The target is a DUF721 domain-containing protein from Chloroflexota, and the sequence used here may be just one domain of it. The site combines a helical stretch and the loop that follows it with a second patch later in the chain, where another helix gives way to a loop.

Target sequence: MVRVRDAKPEELAPKPRKPRALSPRQLAIKRREATLDKVLNELGAGPASWIKKIELEDNEKLVTIRAAVARQIKASGSTVNLGVRNGAIYLSRGPIPGGRGGRRKKSA

The binder is a nanobody (VHH), which starts as: QLQLVESGGGLVQAGGSLRLSCTASGSTKAMGWFRQGPGKEREFVAVIFVEDGTTYYVDSVKGRFTISRDNAKNTLYLQMNSLKSEDTAVYYCAAISISGFGYRYWGKGTRVTVSS

Structure prediction before any mutation:
Amino acid sequence: MVRVRDAKPEELAPKPRKPRALSPRQLAIKRREATLDKVLNELGAGPASWIKKIELEDNEKLVTIRAAVARQIKASGSTVNLGVRNGAIYLSRGPIPGGRGGRRKKSA
Amino acid sequence: QLQLVESGGGLVQAGGSLRLSCTASGSTKAMGWFRQGPGKEREFVAVIFVEDGTTYYVDSVKGRFTISRDNAKNTLYLQMNSLKSEDTAVYYCAAISISGFGYRYWGKGTRVTVSS
């Protein structure tokens, strides 16, 4: 059995919202994106032979981070190569040593 | 439209010092120095990033050149010490805008001649 009474005007007033705060994960994403912007600017501004290494933190999955990095490179319009070696991501405007052999040289 | 104006070039004896300046007309996320010697391609010298003040130098100038920036004046500096004849070049200021990628803005250059 429900109970019914007259509403008080203040019960209809919206509660003040707390200012929005970023979660720890959202903060980490923003820091990574800012760091990568800086790295891409460095690669665009320095010698073509520069190679930058992105080391993953323990709570980061390579597949996820590589995909995010690749998307940000594309959005920047940069001609930056991305390679993966020994669980780390490498970026350069030039070749990244230690890659697999040429994919187009296989015999059919 | 970002504009960059260099100054401070000149003739200096080997072993001497010179300070280059570059004033930017707007906000940047990074500013750098490049140089082009006679018969050579333009090469990177140094960069400073506005957000955290991080700097990088080409190996040939490490320990001799210092890049710095006065944030209030939007002015970039290159202090060049222990100058060598191979430092003779036209020096260019370059910048990356807040929203840009790569160096899109370049000054006209200032000439530095190092005599032996």

Residues are numbered sequentially along each chain, without an antibody numbering scheme. All structures and changes in binding described here are computed predictions, not measurements.

On the target, Asp37, Leu40, Asn41, Glu42, Gly44, Ala45 and Ser76 lie in helices, while Gly46, Pro47, Trp50, Gly77, Ser78 and Thr79 lie in loops. Each trial is made on the working design, the best one so far, and is compared with it.

Trial 1 is F49R, replacing a binder phenylalanine that rests against the target's Asn41 and Glu42. The edit is expected to hurt. The variant has no reliable predicted pose, but a flexible, charged arginine probably covers this helix surface less well than a flat ring, even with a glutamate nearby.

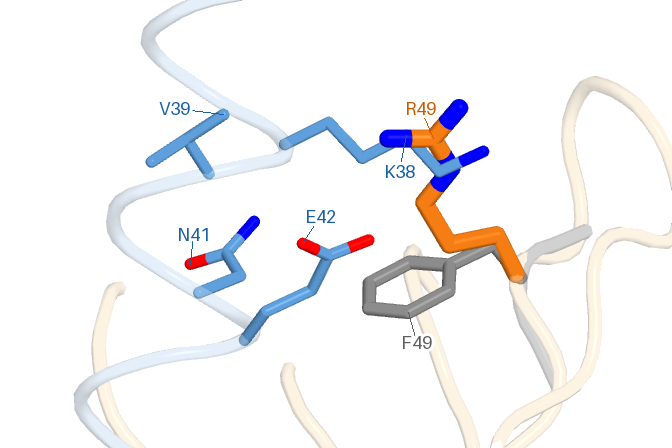
F49R, with the old side chain in gray, the new one in orange, and target residues Lys38, Val39, Asn41 and Glu42 in blue. The close-ups each come from a single predicted structure, whose polar contacts are dashed; the description keeps to bonds found in a majority of the models.

Trial 2, I96H, changes an isoleucine that sits against the target's Ala45. This is also expected to hurt. The model cannot place the variant with confidence; plausibly, alanine's methyl group suits an aliphatic partner better than a polar imidazole.

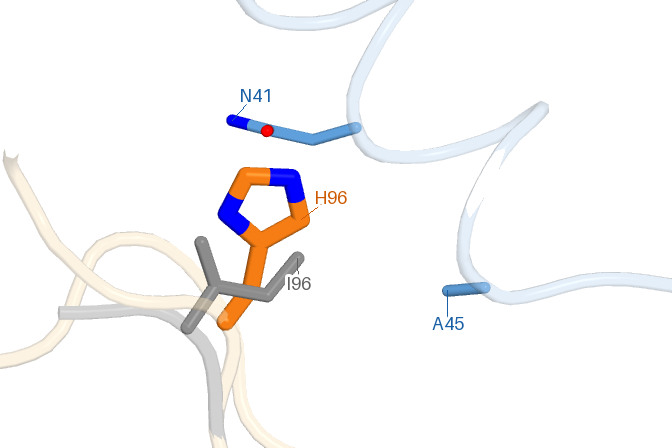
I96H beside target residues Asn41 and Ala45.

In trial 3, T54V alters a threonine that only grazes the target's Lys38. The prediction is that it hurts, and no dependable pose emerges. Valine has nearly the same shape, so the missing hydroxyl may matter, though so faint a contact does not explain the result.

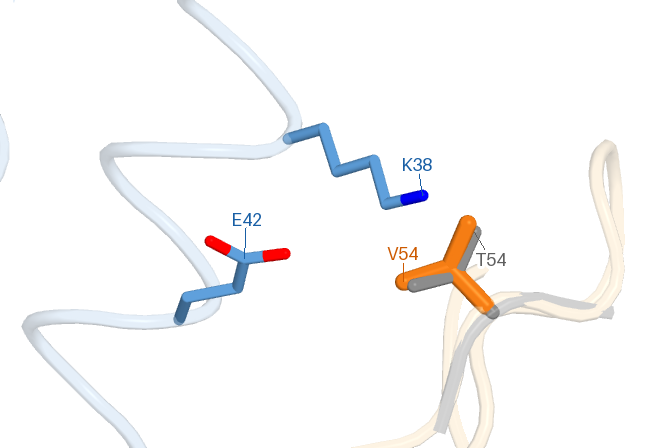
T54V with target residues Lys38 and Glu42.

Trial 4 makes K29Y, where the binder's lysine just brushes the target's Asn41. Tyrosine is expected to hurt. Its contacts are uncertain, but a stiff, bulky ring may fit poorly where a slender chain with a charged tip can adapt.

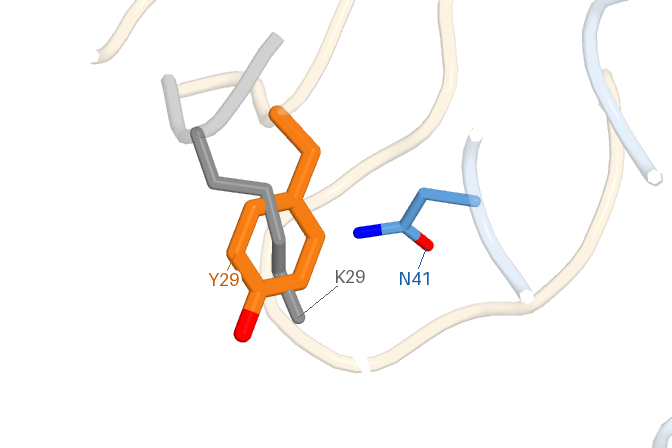
K29Y near the target's Asn41.

Trial 5 combines G100A, F101K and G102P in the binder's CDR3 loop. Phe101 leans on the target's Ser78, while neither glycine makes a lasting contact. Together the edits are expected to hurt, and the binding geometry is left unresolved. Losing the ring or stiffening the backbone could be responsible, but this trial cannot separate them.

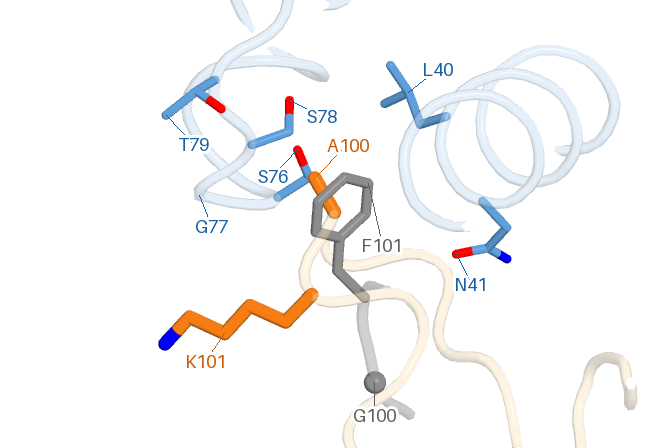
F101K and G100A, with target residues including Leu40, Asn41, Ser76 and Ser78.

Trial 6, F49S, returns to the binder ring lying on the target's Asn41 and Glu42. Serine is expected to hurt, so the starting sequence remains the working design. There is no trustworthy pose to inspect. With both a long charged replacement and a small polar one faring worse, the ring's broad nonpolar face seems to be what counts.

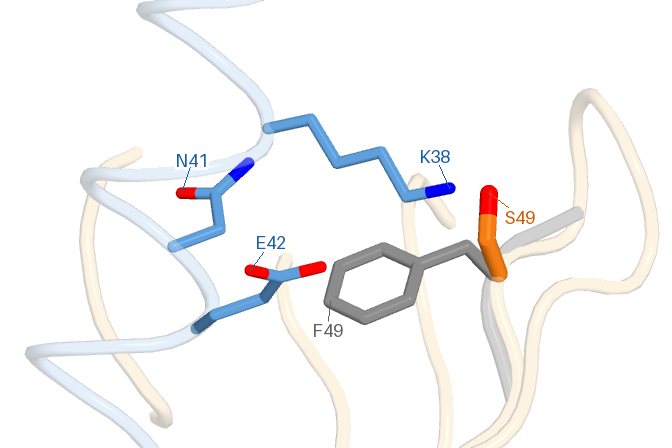
F49S beside target residues Lys38, Asn41 and Glu42.

Trial 7 is G102Q, adding a side chain where the binder has no persistent contact. This edit is expected to help, and it enters the working design. Gln102 hydrogen-bonds to the backbone of the target's Gly77. The neighbouring Phe101 gains packing against the target's Asp37 and Asn41, although binder Tyr56 loses its packing against target Glu42. Glutamine likely has the reach to tie CDR3 to the target's loop, which may also settle the ring against the helix.

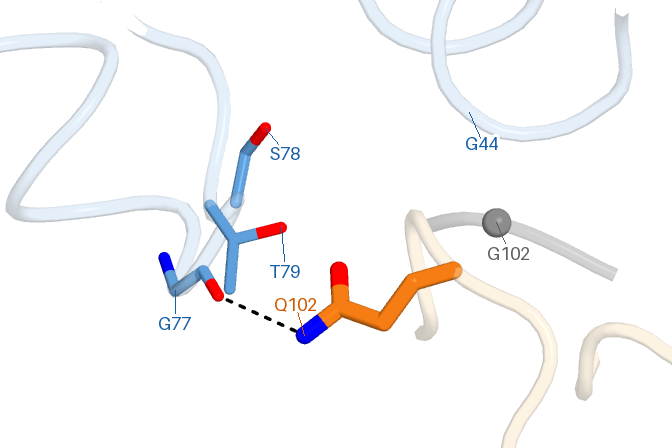
G102Q with target residues Gly44, Gly77, Ser78 and Thr79.

Trial 8, F101Y, adds a hydroxyl to that ring, which now nestles among the target's Asp37, Leu40, Asn41, Ser76 and Ser78. The change is expected to help and is carried forward. Tyr101 retains all of this packing and adds a hydrogen bond to Asp37. The likely benefit is that the acidic side chain gets a donor at no cost in fit.

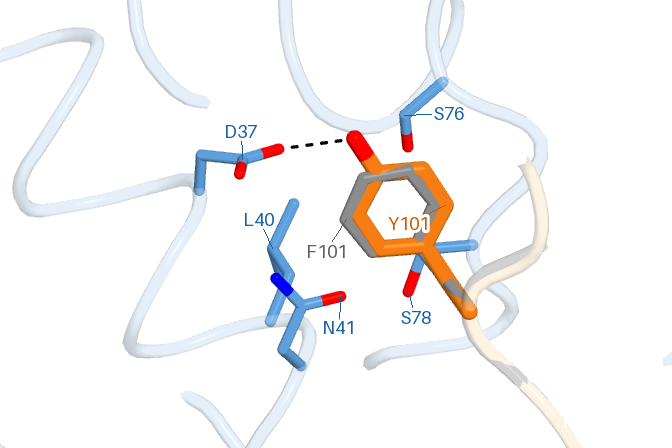
F101Y among target residues Asp37, Leu40, Asn41, Ser76 and Ser78.

In trial 9, S99G trims a CDR3 serine that has no regular contact with the target. Predicted binding is essentially unchanged, and the working design keeps serine. Glycine does not engage the target either, consistent with a side chain that contributes little.

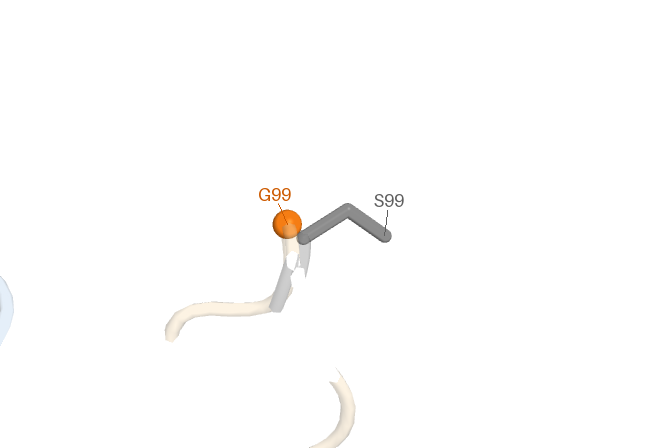
S99G, with no target residue close enough to be drawn.

Trial 10 is Y101H, exchanging the tyrosine that bonds to the target's Asp37 and spans both patches for a smaller ring. It is expected to hurt badly. His101 hydrogen-bonds to the target's Asp37 and Asn41 and still touches Leu40, Asn41 and Ser78, but its packing against Asp37 and Ser76 is gone. Apparently an extra hydrogen bond cannot make up for filling the space less completely.

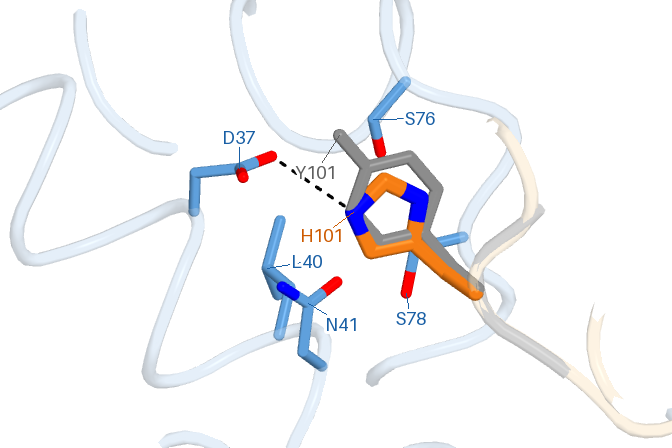
Y101H among target residues Asp37, Leu40, Asn41, Ser76 and Ser78.

Trial 11 brings together F49Y, I96F and Y101K. In the working design, Phe49 covers the target's Asn41, Glu42 and Ala45, Ile96 also meets Ala45, and Tyr101 has its packing and its bond to target Asp37. The combination is expected to hurt a great deal, and it yields no convincing pose. Crowding near Ala45 and loss of the ring at 101 are both plausible causes, but no single edit can be blamed.

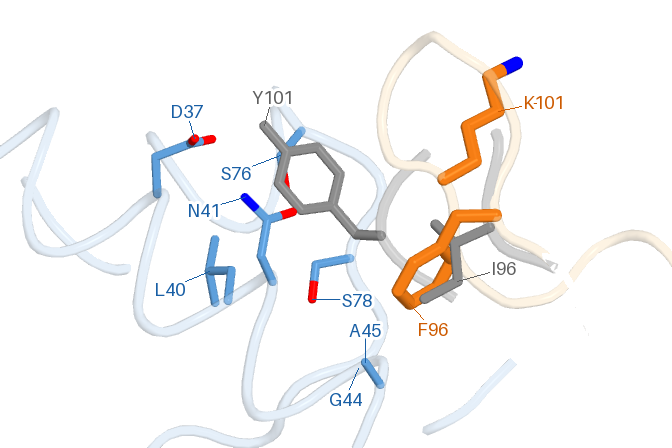
Y101K and I96F, with target residues including Asp37, Asn41, Ala45 and Ser78.

Trial 12, K29L, replaces a binder lysine that by now both touches and hydrogen-bonds to the target's Asn41. Leucine is expected to hurt severely. Its placement is uncertain, but its side chain cannot make that bond. Taken with K29Y, this suggests that the position needs a flexible reach ending in a donor.

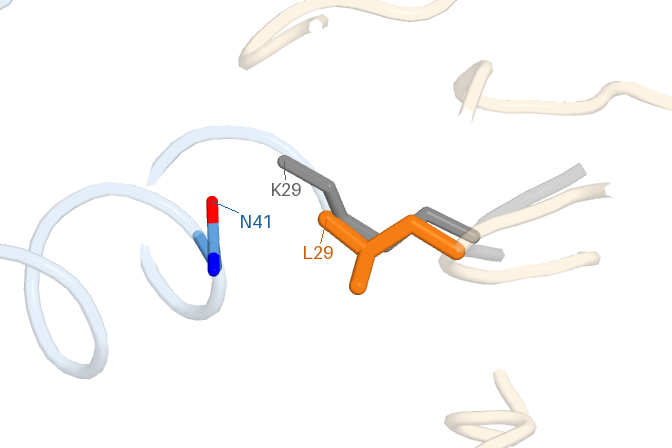
K29L near the target's Asn41.

Trial 13 makes Q102T, at the glutamine bonded to the backbone of the target's Gly77. The edit is expected to hurt. Thr102 holds no stable contact, and binder Tyr101 loses its packing against target Ser78. Threonine is polar too, but it is probably too short to bridge the gap, and its branching may shift the loop.

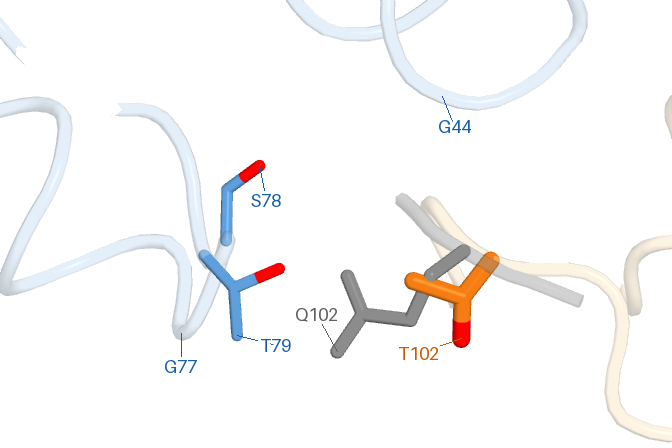
Q102T with target residues Gly44, Gly77, Ser78 and Thr79.

In trial 14, Y101N puts a small amide in place of the ring that lies between the target's helix and its Ser76 and Ser78. A large loss of binding is expected. No pose can be assigned with confidence, but the result agrees with the histidine trial: the ability to hydrogen-bond seems insufficient without a large aromatic surface.

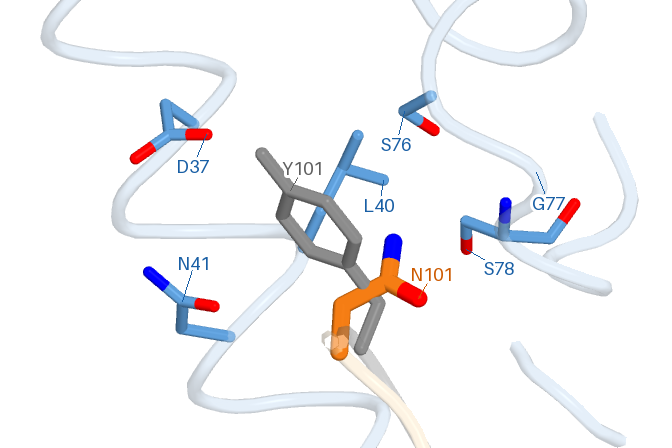
Y101N with target residues including Asp37, Leu40, Asn41 and Ser78.

Trial 15 is Y103V, at a binder tyrosine that lies against the target's Ala45 and hydrogen-bonds to its backbone. Valine is expected to hurt considerably. The model offers no firm geometry, though a short side chain without a hydroxyl would presumably lose the bond and much of the packing.

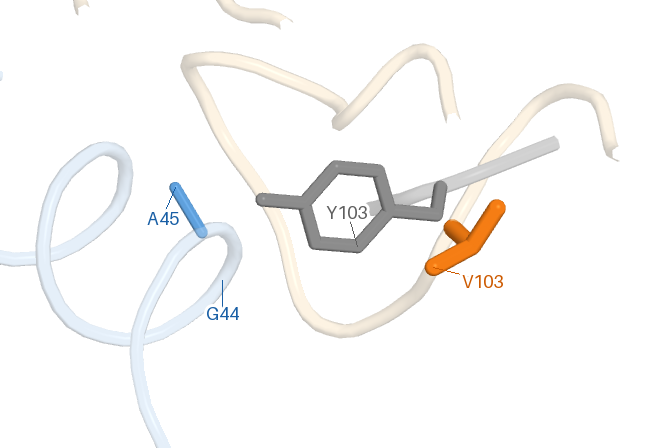
Y103V beside target residues Gly44 and Ala45.

Trial 16 combines T28A, E51S and R104S, at binder positions with no sustained target contact. As a set they are expected to help, and all are kept. The new residues make no steady contact either, so the contacts do not explain the gain. An indirect effect on loop shape or charge distribution is possible, and no one edit can take the credit.

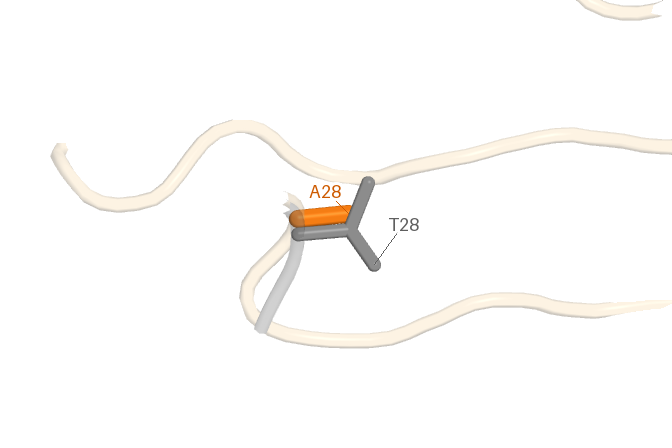
T28A, with no target residue close enough to be drawn.

The best design overall comes from trial 16 and carries T28A, E51S, F101Y, G102Q and R104S. It is predicted to bind far better than the starting design, with moderate confidence in the modelled interface.

Final sequence: QLQLVESGGGLVQAGGSLRLSCTASGSAKAMGWFRQGPGKEREFVAVIFVSDGTTYYVDSVKGRFTISRDNAKNTLYLQMNSLKSEDTAVYYCAAISISGYQYSYWGKGTRVTVSS

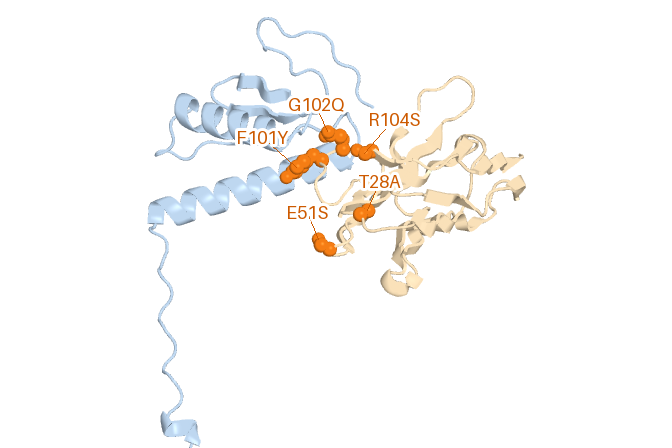
The whole final complex, with the target in pale blue, the binder in pale orange, and side chains that differ from the start as orange spheres.

For this target, the predictions favor a binder that covers the helix with nonpolar surface and adds hydrogen bonds without giving up that cover. Binder position 101 does best with tyrosine, whose ring spans both patches while its hydroxyl meets the target's Asp37. Position 102 favors a polar side chain long enough to reach the backbone of target Gly77, as glutamine is. Position 103 favors tyrosine against target Ala45, and position 29 a flexible donor such as lysine for target Asn41.

The binder's Phe49 and Ile96 supply hydrophobic packing around the target's Asn41 and Ala45. Untested contacts complete the interface: binder Phe44 on target Gly46 and Pro47, binder Val47 on target Ala45, and binder Tyr56 on target Glu42 and Trp50. The predictions argue against smaller side chains at 101 to 103, charged or small polar ones at 49, histidine at 96, leucine or tyrosine at 29, and valine in place of Thr54.